The starting design is a 74-residue helical minibinder, modelled against a CHC2 zinc finger domain-containing protein from Comamonadaceae.

Target: MKHISRKPAASSRTPSGYTGFSKRPSAKSSWVEIDPSVVFEDLLPDLAHGNNGFAWACCVFHDDNNPSLCVNVESGWYKCMSSNCGATGSNIVGFVSRLLGYEYAETRDYLEQHYG

Starting design: DDELLREIMKRIREFADELYDRLKEIFKEKGRSRDELEEAVFDALDELFEEALKNGGKYDFEATVEKVVERYAQ

Backbone model:
């Protein structure tokens, strides 16, 4: 588990090659454009697609049989309509961070490795 | 129950396009950010869902979409 086990690679930079290319943490959307639809479809197997990128599934953040989670597969926004849960966020990195319990930077590394 | 929820979600999906497109136009005219638009859209869909549940699926979705659009137009 080279890159995941080197999660401080964002801090330790196992390859010391600063020349050749530059990764800017401040430009999150420019590092690797990860299609939120691919990620949501992997993580939400009962996803029911609508229009304008909306899709609906049973929430993964609380135990409920209602299809209360709405996502947008184009933007990465999500919201659980259940007032008891209310999980929400503005991007796919935040969604996966909440789901896996990873820190934001670790989640970006995960997504880049698995979908990049 | 499960069938009611599926029907409500189907109806919300049918109106989500109109709601999104109309709020997008309003936010574009007012110079509001994409993040503000997305948050408003999801809040509005939540309202539609909750109101439909309260009314047992017999619900005037079109009238409520108009009310929501009017609210954000101000």

All structures and binding changes here are computed, not measured.

Two binder helices lie across the target's strands and loops. From helix 1, Met9, Ile12 and Arg13 gather around target Trp56, while Asp17 and Tyr20 meet target Asn52. From helix 2, Phe42 nestles among target Phe54, Cys70, Val71, Asn72, Trp77, Tyr78 and Lys79. Farther along, binder Asp43 forms a salt bridge with that lysine, and binder Leu45 and Phe49 rest on target Met81.

Problem: Where does Glu38Ile stand relative to the starting design?

Solution: Ahead, in predicted binding. On helix 2, the glutamate lies against only target Trp77, whereas isoleucine also reaches target Phe54 and Asn72. A nonpolar side chain probably suits this aromatic patch, enough to outweigh some lost helix 1 contacts. This variant becomes the current lead.

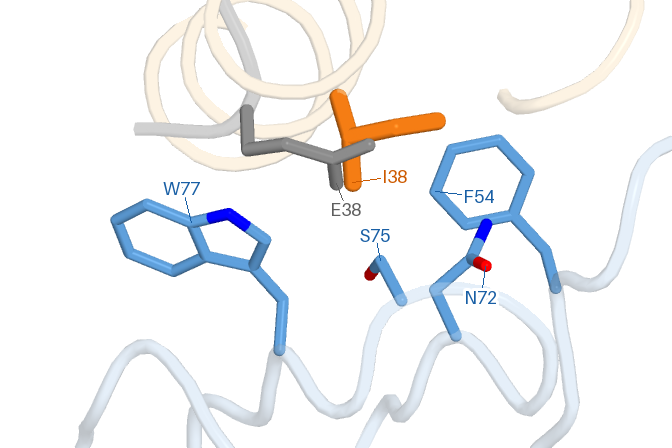
Glu38Ile beside target Phe54, Asn72, Ser75 and Trp77, with the old side chain gray, the new one orange and target residues blue. Each close-up shows one of several predicted models, with close polar atoms joined by dashes; only those that persist from model to model count as bonds in the text.

Problem: Does binding rise after Lys28Ala + Ile38Phe + Asp46Glu?

Solution: Yes, it is predicted to rise. Binder Phe38 keeps the isoleucine's partners and adds target Ser75, and the longer Glu46 forms a salt bridge with target Lys79. Binder position 28 has no lasting target contact either way. The ring and the charge pair are both plausible contributors, but neither is isolated. All three substitutions enter the current lead.

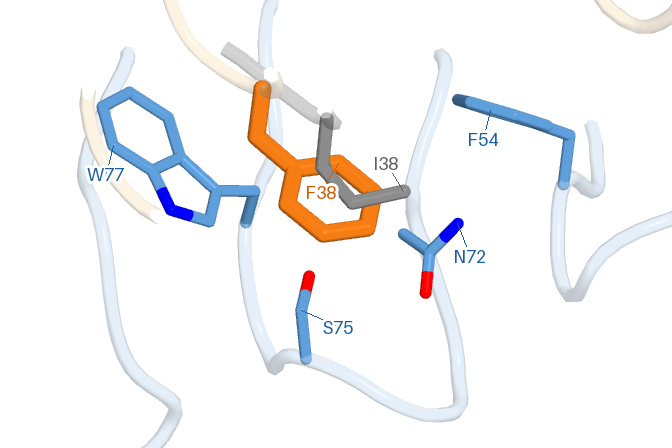
Ile38Phe beside target Phe54, Asn72, Ser75 and Trp77.

Problem: Could Phe38Thr + Leu45Ile + Glu46Trp boost affinity for the target?

Solution: No, predicted affinity falls sharply. On helix 2, Thr38 loses target Phe54 and Ser75, and Ile45 loses target Trp56. Binder Trp46 spreads onto target Met81, Ser82 and Ser83 but gives up the salt bridge. Any of these losses could matter, and the current lead stays.

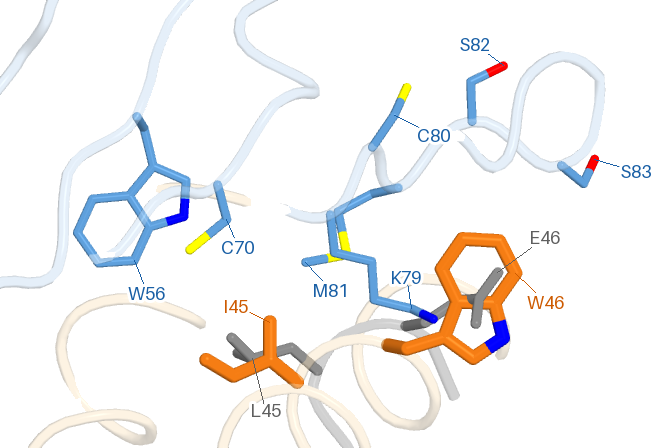
Glu46Trp and Leu45Ile near target Trp56, Lys79, Met81, Ser82 and Ser83.

Problem: Would you expect Phe38Thr + Phe42Trp + Phe49Met to help the binder engage?

Solution: No, it is expected to hinder engagement severely, and is dropped. Helix 2 has three contacting phenylalanines replaced at once. Tryptophan may be too bulky at binder position 42, but the variant cannot be placed reliably on the target, so this remains a guess.

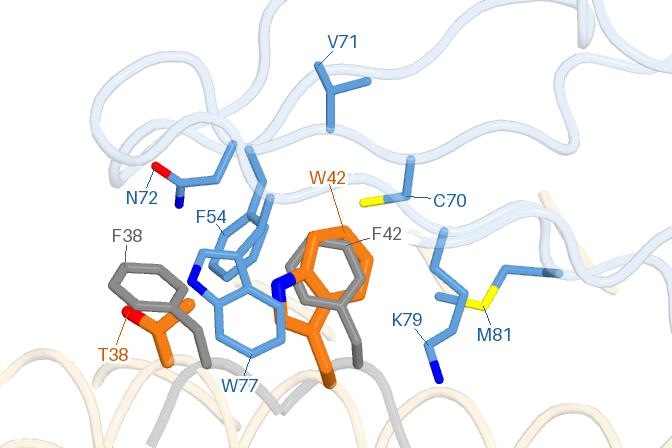
Phe42Trp and Phe38Thr near target Phe54, Asn72, Trp77 and Lys79.

Problem: Can I make Asp17Leu without worrying about losing binding?

Solution: No, computed binding drops steeply. The aspartate on helix 1 touches target Asn51 and hydrogen-bonds to target Asn52. Leucine's side chain cannot make that bond, a likely cause, although no trustworthy bound structure emerges to confirm it. The current lead keeps Asp17.

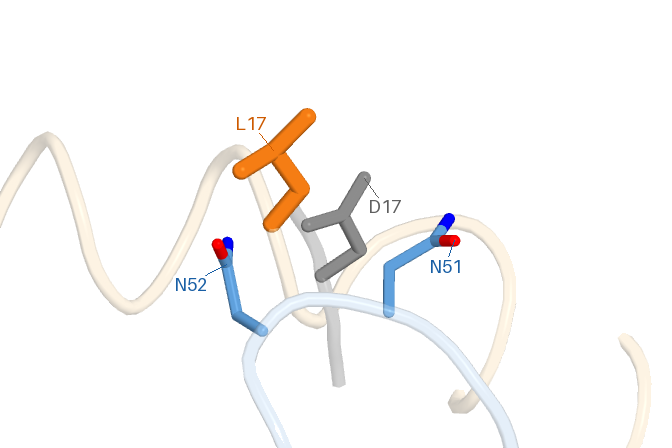
Asp17Leu beside target Asn51 and Asn52.

Problem: Any binding penalty from Ile12Leu?

Solution: Essentially none is predicted, and no bonus either. In the current lead, Ile12 only grazes target Trp56. Leucine sits more fully against the ring, while binder Arg34 slips off target Ser75. Either nonpolar shape seems acceptable, and the isoleucine stays.

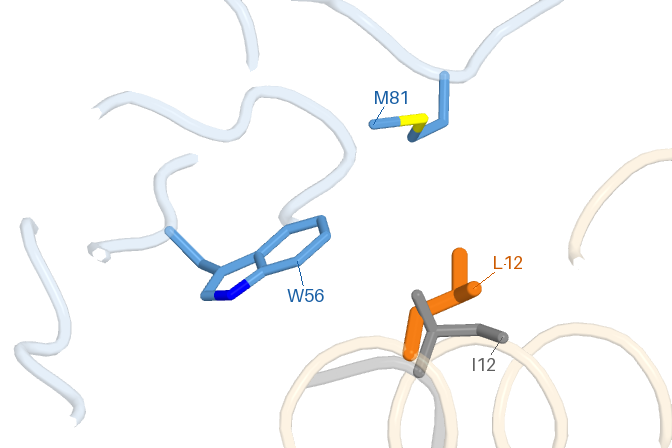
Ile12Leu near target Trp56 and Met81.

Problem: Where does Phe38Asn stand relative to the current lead?

Solution: Behind it in predicted binding. Asparagine keeps target Trp77 but loses target Phe54, Asn72 and Ser75. This lone substitution suggests that binder position 38 needs nonpolar bulk to span the patch, and the phenylalanine remains.

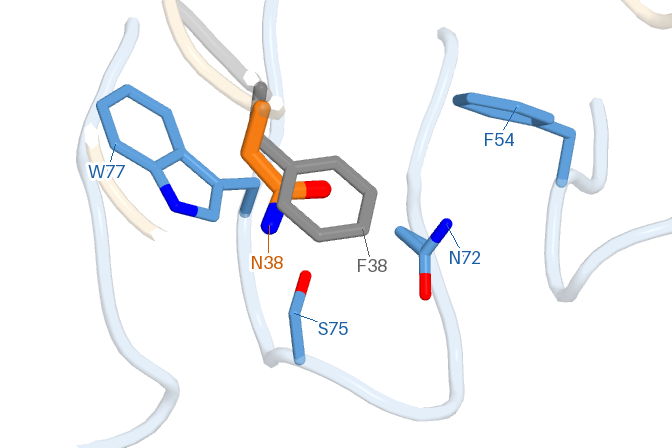
Phe38Asn beside target Phe54, Asn72, Ser75 and Trp77.

Problem: Does binding rise after Ala16Gly?

Solution: No, modelled binding falls. The alanine's methyl group on helix 1 rests against target Phe54, which glycine hardly reaches. Glycine also tends to loosen helices, so both packing and helix stability may suffer. Alanine is retained.

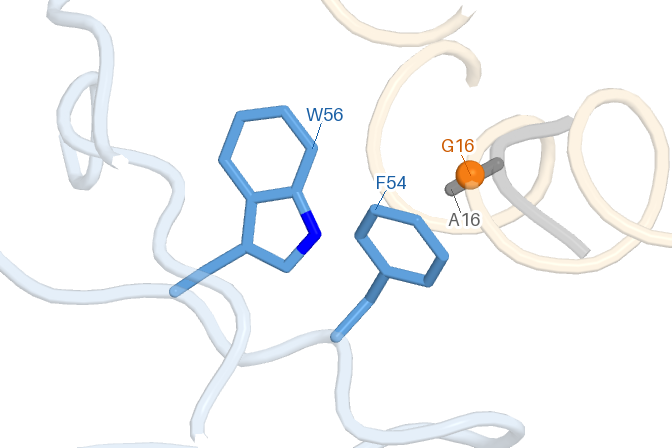
Ala16Gly near target Phe54 and Trp56.

Problem: Could Asp2Ala + Asp17Asn + Phe42Val strengthen binding?

Solution: No, predicted binding is far weaker, with no dependable placement on the target. Binder Asp2 lies outside the interface, and Asn17 can in principle still hydrogen-bond. Suspicion therefore falls on shrinking the well-surrounded binder Phe42, though the trial cannot prove it. Nothing is carried forward.

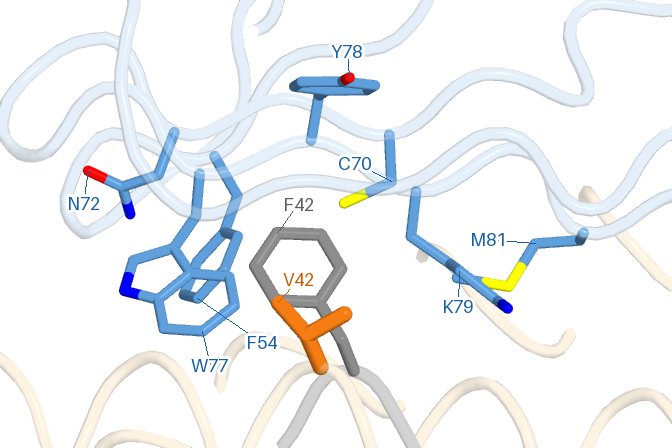
Phe42Val near target Phe54, Cys70, Trp77 and Lys79.

Problem: Would you expect Leu5Glu + Asp17Asn + Phe49Tyr to help engagement?

Solution: Yes, it is predicted to help, and this variant becomes the current lead. Binder Asn17 preserves the contact with target Asn51 and the hydrogen bond to target Asn52, so a charge seems unnecessary there. Binder Tyr49 stays on target Met81, now joined by binder Met9, while binder Glu5 merely brushes target Asn66, where leucine had rested. These modest shifts do not clearly explain the gain, and no single substitution can claim it.

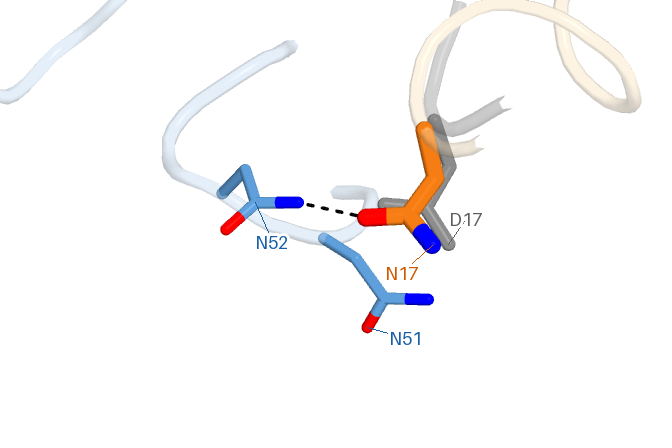
Asp17Asn beside target Asn51 and Asn52.

Problem: Can I make Ala16Leu + Arg34Glu + Phe42Tyr without losing binding?

Solution: No, binding is expected to drop. Binder Leu16 adds target Trp56, but Glu34 loses the arginine's faint contact with target Glu74 and Ser75. Binder Tyr42 hydrogen-bonds to the backbone of target Trp77 and reaches target Met81, yet no longer fits against target Val71 and Asn72. The causes are entangled, and the current lead stands.

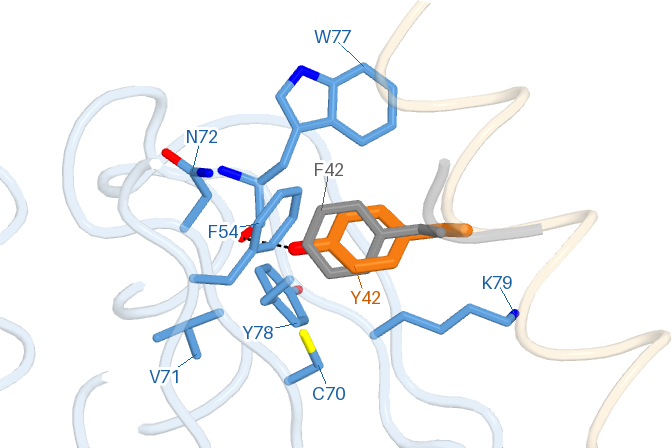
Phe42Tyr among target Phe54, Val71, Asn72 and Trp77.

Problem: Any binding penalty from Phe42Tyr alone?

Solution: Yes, a large predicted penalty. Tyrosine again trades packing against target Val71 and Asn72 for contact with target Met81 and a hydrogen bond to the target's Trp77 backbone. Its hydroxyl probably displaces the ring and is costly to withdraw from water, which a new hydrogen bond need not repay. Phenylalanine stays.

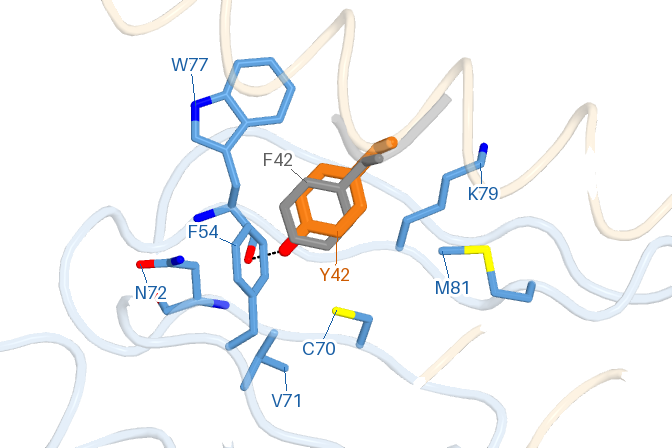
Phe42Tyr among target Val71, Asn72, Trp77 and Met81.

Problem: How does Glu25Asp + Arg34Glu + Phe42Tyr compare with the current lead?

Solution: It trails in computed binding and is set aside. Neither binder Asp25 nor Glu34 holds a target contact. Binder Tyr42 now hydrogen-bonds to the backbones of both target Asn72 and Trp77, but still lacks the packing against target Val71 and Asn72. The extra bond might be why the penalty is smaller than for tyrosine alone, though that is uncertain.

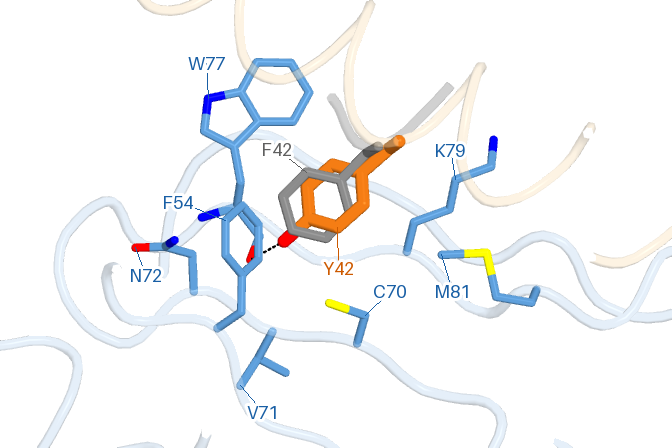
Phe42Tyr among target Cys70, Val71, Asn72 and Trp77.

Problem: Does binding rise after Ala16Leu alone?

Solution: No, it is predicted to fall. Leucine keeps target Phe54 and adds target Trp56, so the contacts do not explain the loss. Since glycine also fares worse, binder position 16 may have room for a methyl group and little more. The current lead keeps alanine.

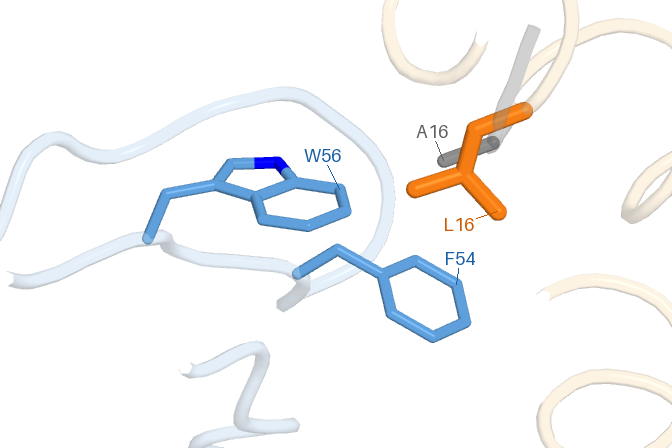
Ala16Leu near target Phe54 and Trp56.

Problem: Could Ala16Tyr + Tyr20Met + Phe42Met boost affinity?

Solution: No, modelled affinity is greatly reduced, and the bound arrangement is too uncertain to read. All three original binder residues touch target Phe54. Crowding position 16 while removing the rings at 20 and 42 plausibly disrupts that cluster. None is adopted.

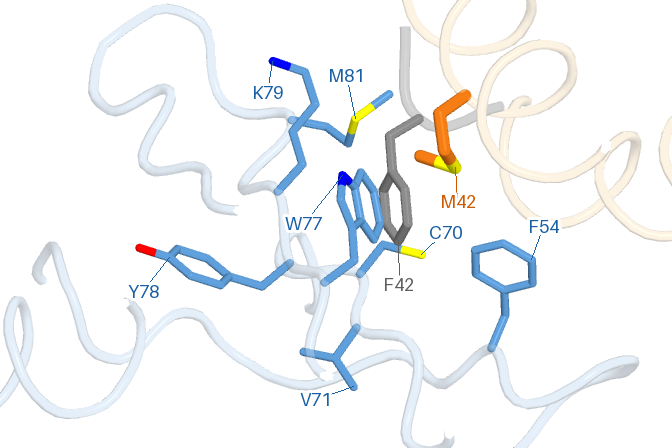
Phe42Met near target Phe54, Cys70, Trp77 and Lys79.

Problem: Would you expect Arg6Ala + Phe42Tyr + Asp43Ser to help the binder engage?

Solution: No, it is predicted to hinder engagement. Binder position 6 only skims target Asn66 before and after, while binder Ser43 forfeits the salt bridge to target Lys79. Binder Tyr42 again makes backbone hydrogen bonds while losing packing against target Val71 and Asn72. With tyrosine present, the salt bridge's own worth cannot be judged. The current lead is unchanged.

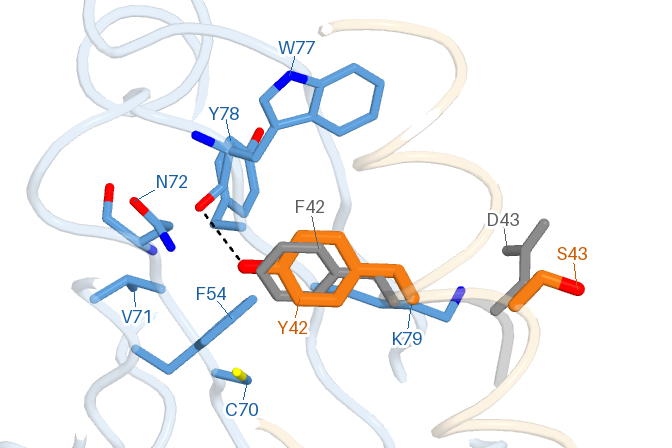
Phe42Tyr and Asp43Ser near target Val71, Asn72, Trp77 and Lys79.

The best design overall comes from the tenth trial and carries Leu5Glu + Asp17Asn + Lys28Ala + Glu38Phe + Asp46Glu + Phe49Tyr relative to the start. Its predicted binding is far better than the starting design's, and its interface is modelled with confidence.

Final design: DDELEREIMKRIREFANELYDRLKEIFAEKGRSRDELFEAVFDALEELYEEALKNGGKYDFEATVEKVVERYAQ

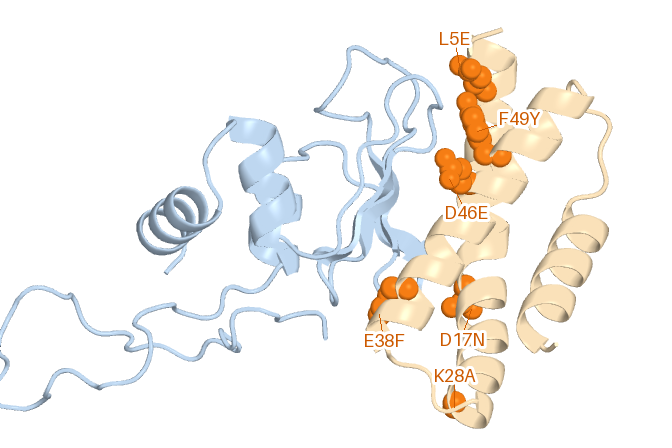
The final complex, with the target pale blue, the binder pale orange and side chains that differ from the start as orange spheres.

For this target, the predictions favor a nonpolar core over its Phe54 and Trp77, edged with polar contacts. On the binder, that means phenylalanine at 42, a large nonpolar side chain such as phenylalanine at 38, and alanine at 16. Binder position 17 favors asparagine or aspartate, which can hydrogen-bond to target Asn52, and position 12 accepts isoleucine or leucine beside target Trp56. The best design also pairs its Asp43 and Glu46 with target Lys79 and covers target Met81 with its Met9, Leu45 and Tyr49, although none of these is tested alone.

The predictions argue against small polar residues at binder position 38, glycine or leucine at 16, and leucine at 17. Above all, they favor leaving binder Phe42 in place: every variant that replaces it fares worse, even when tyrosine adds hydrogen bonds.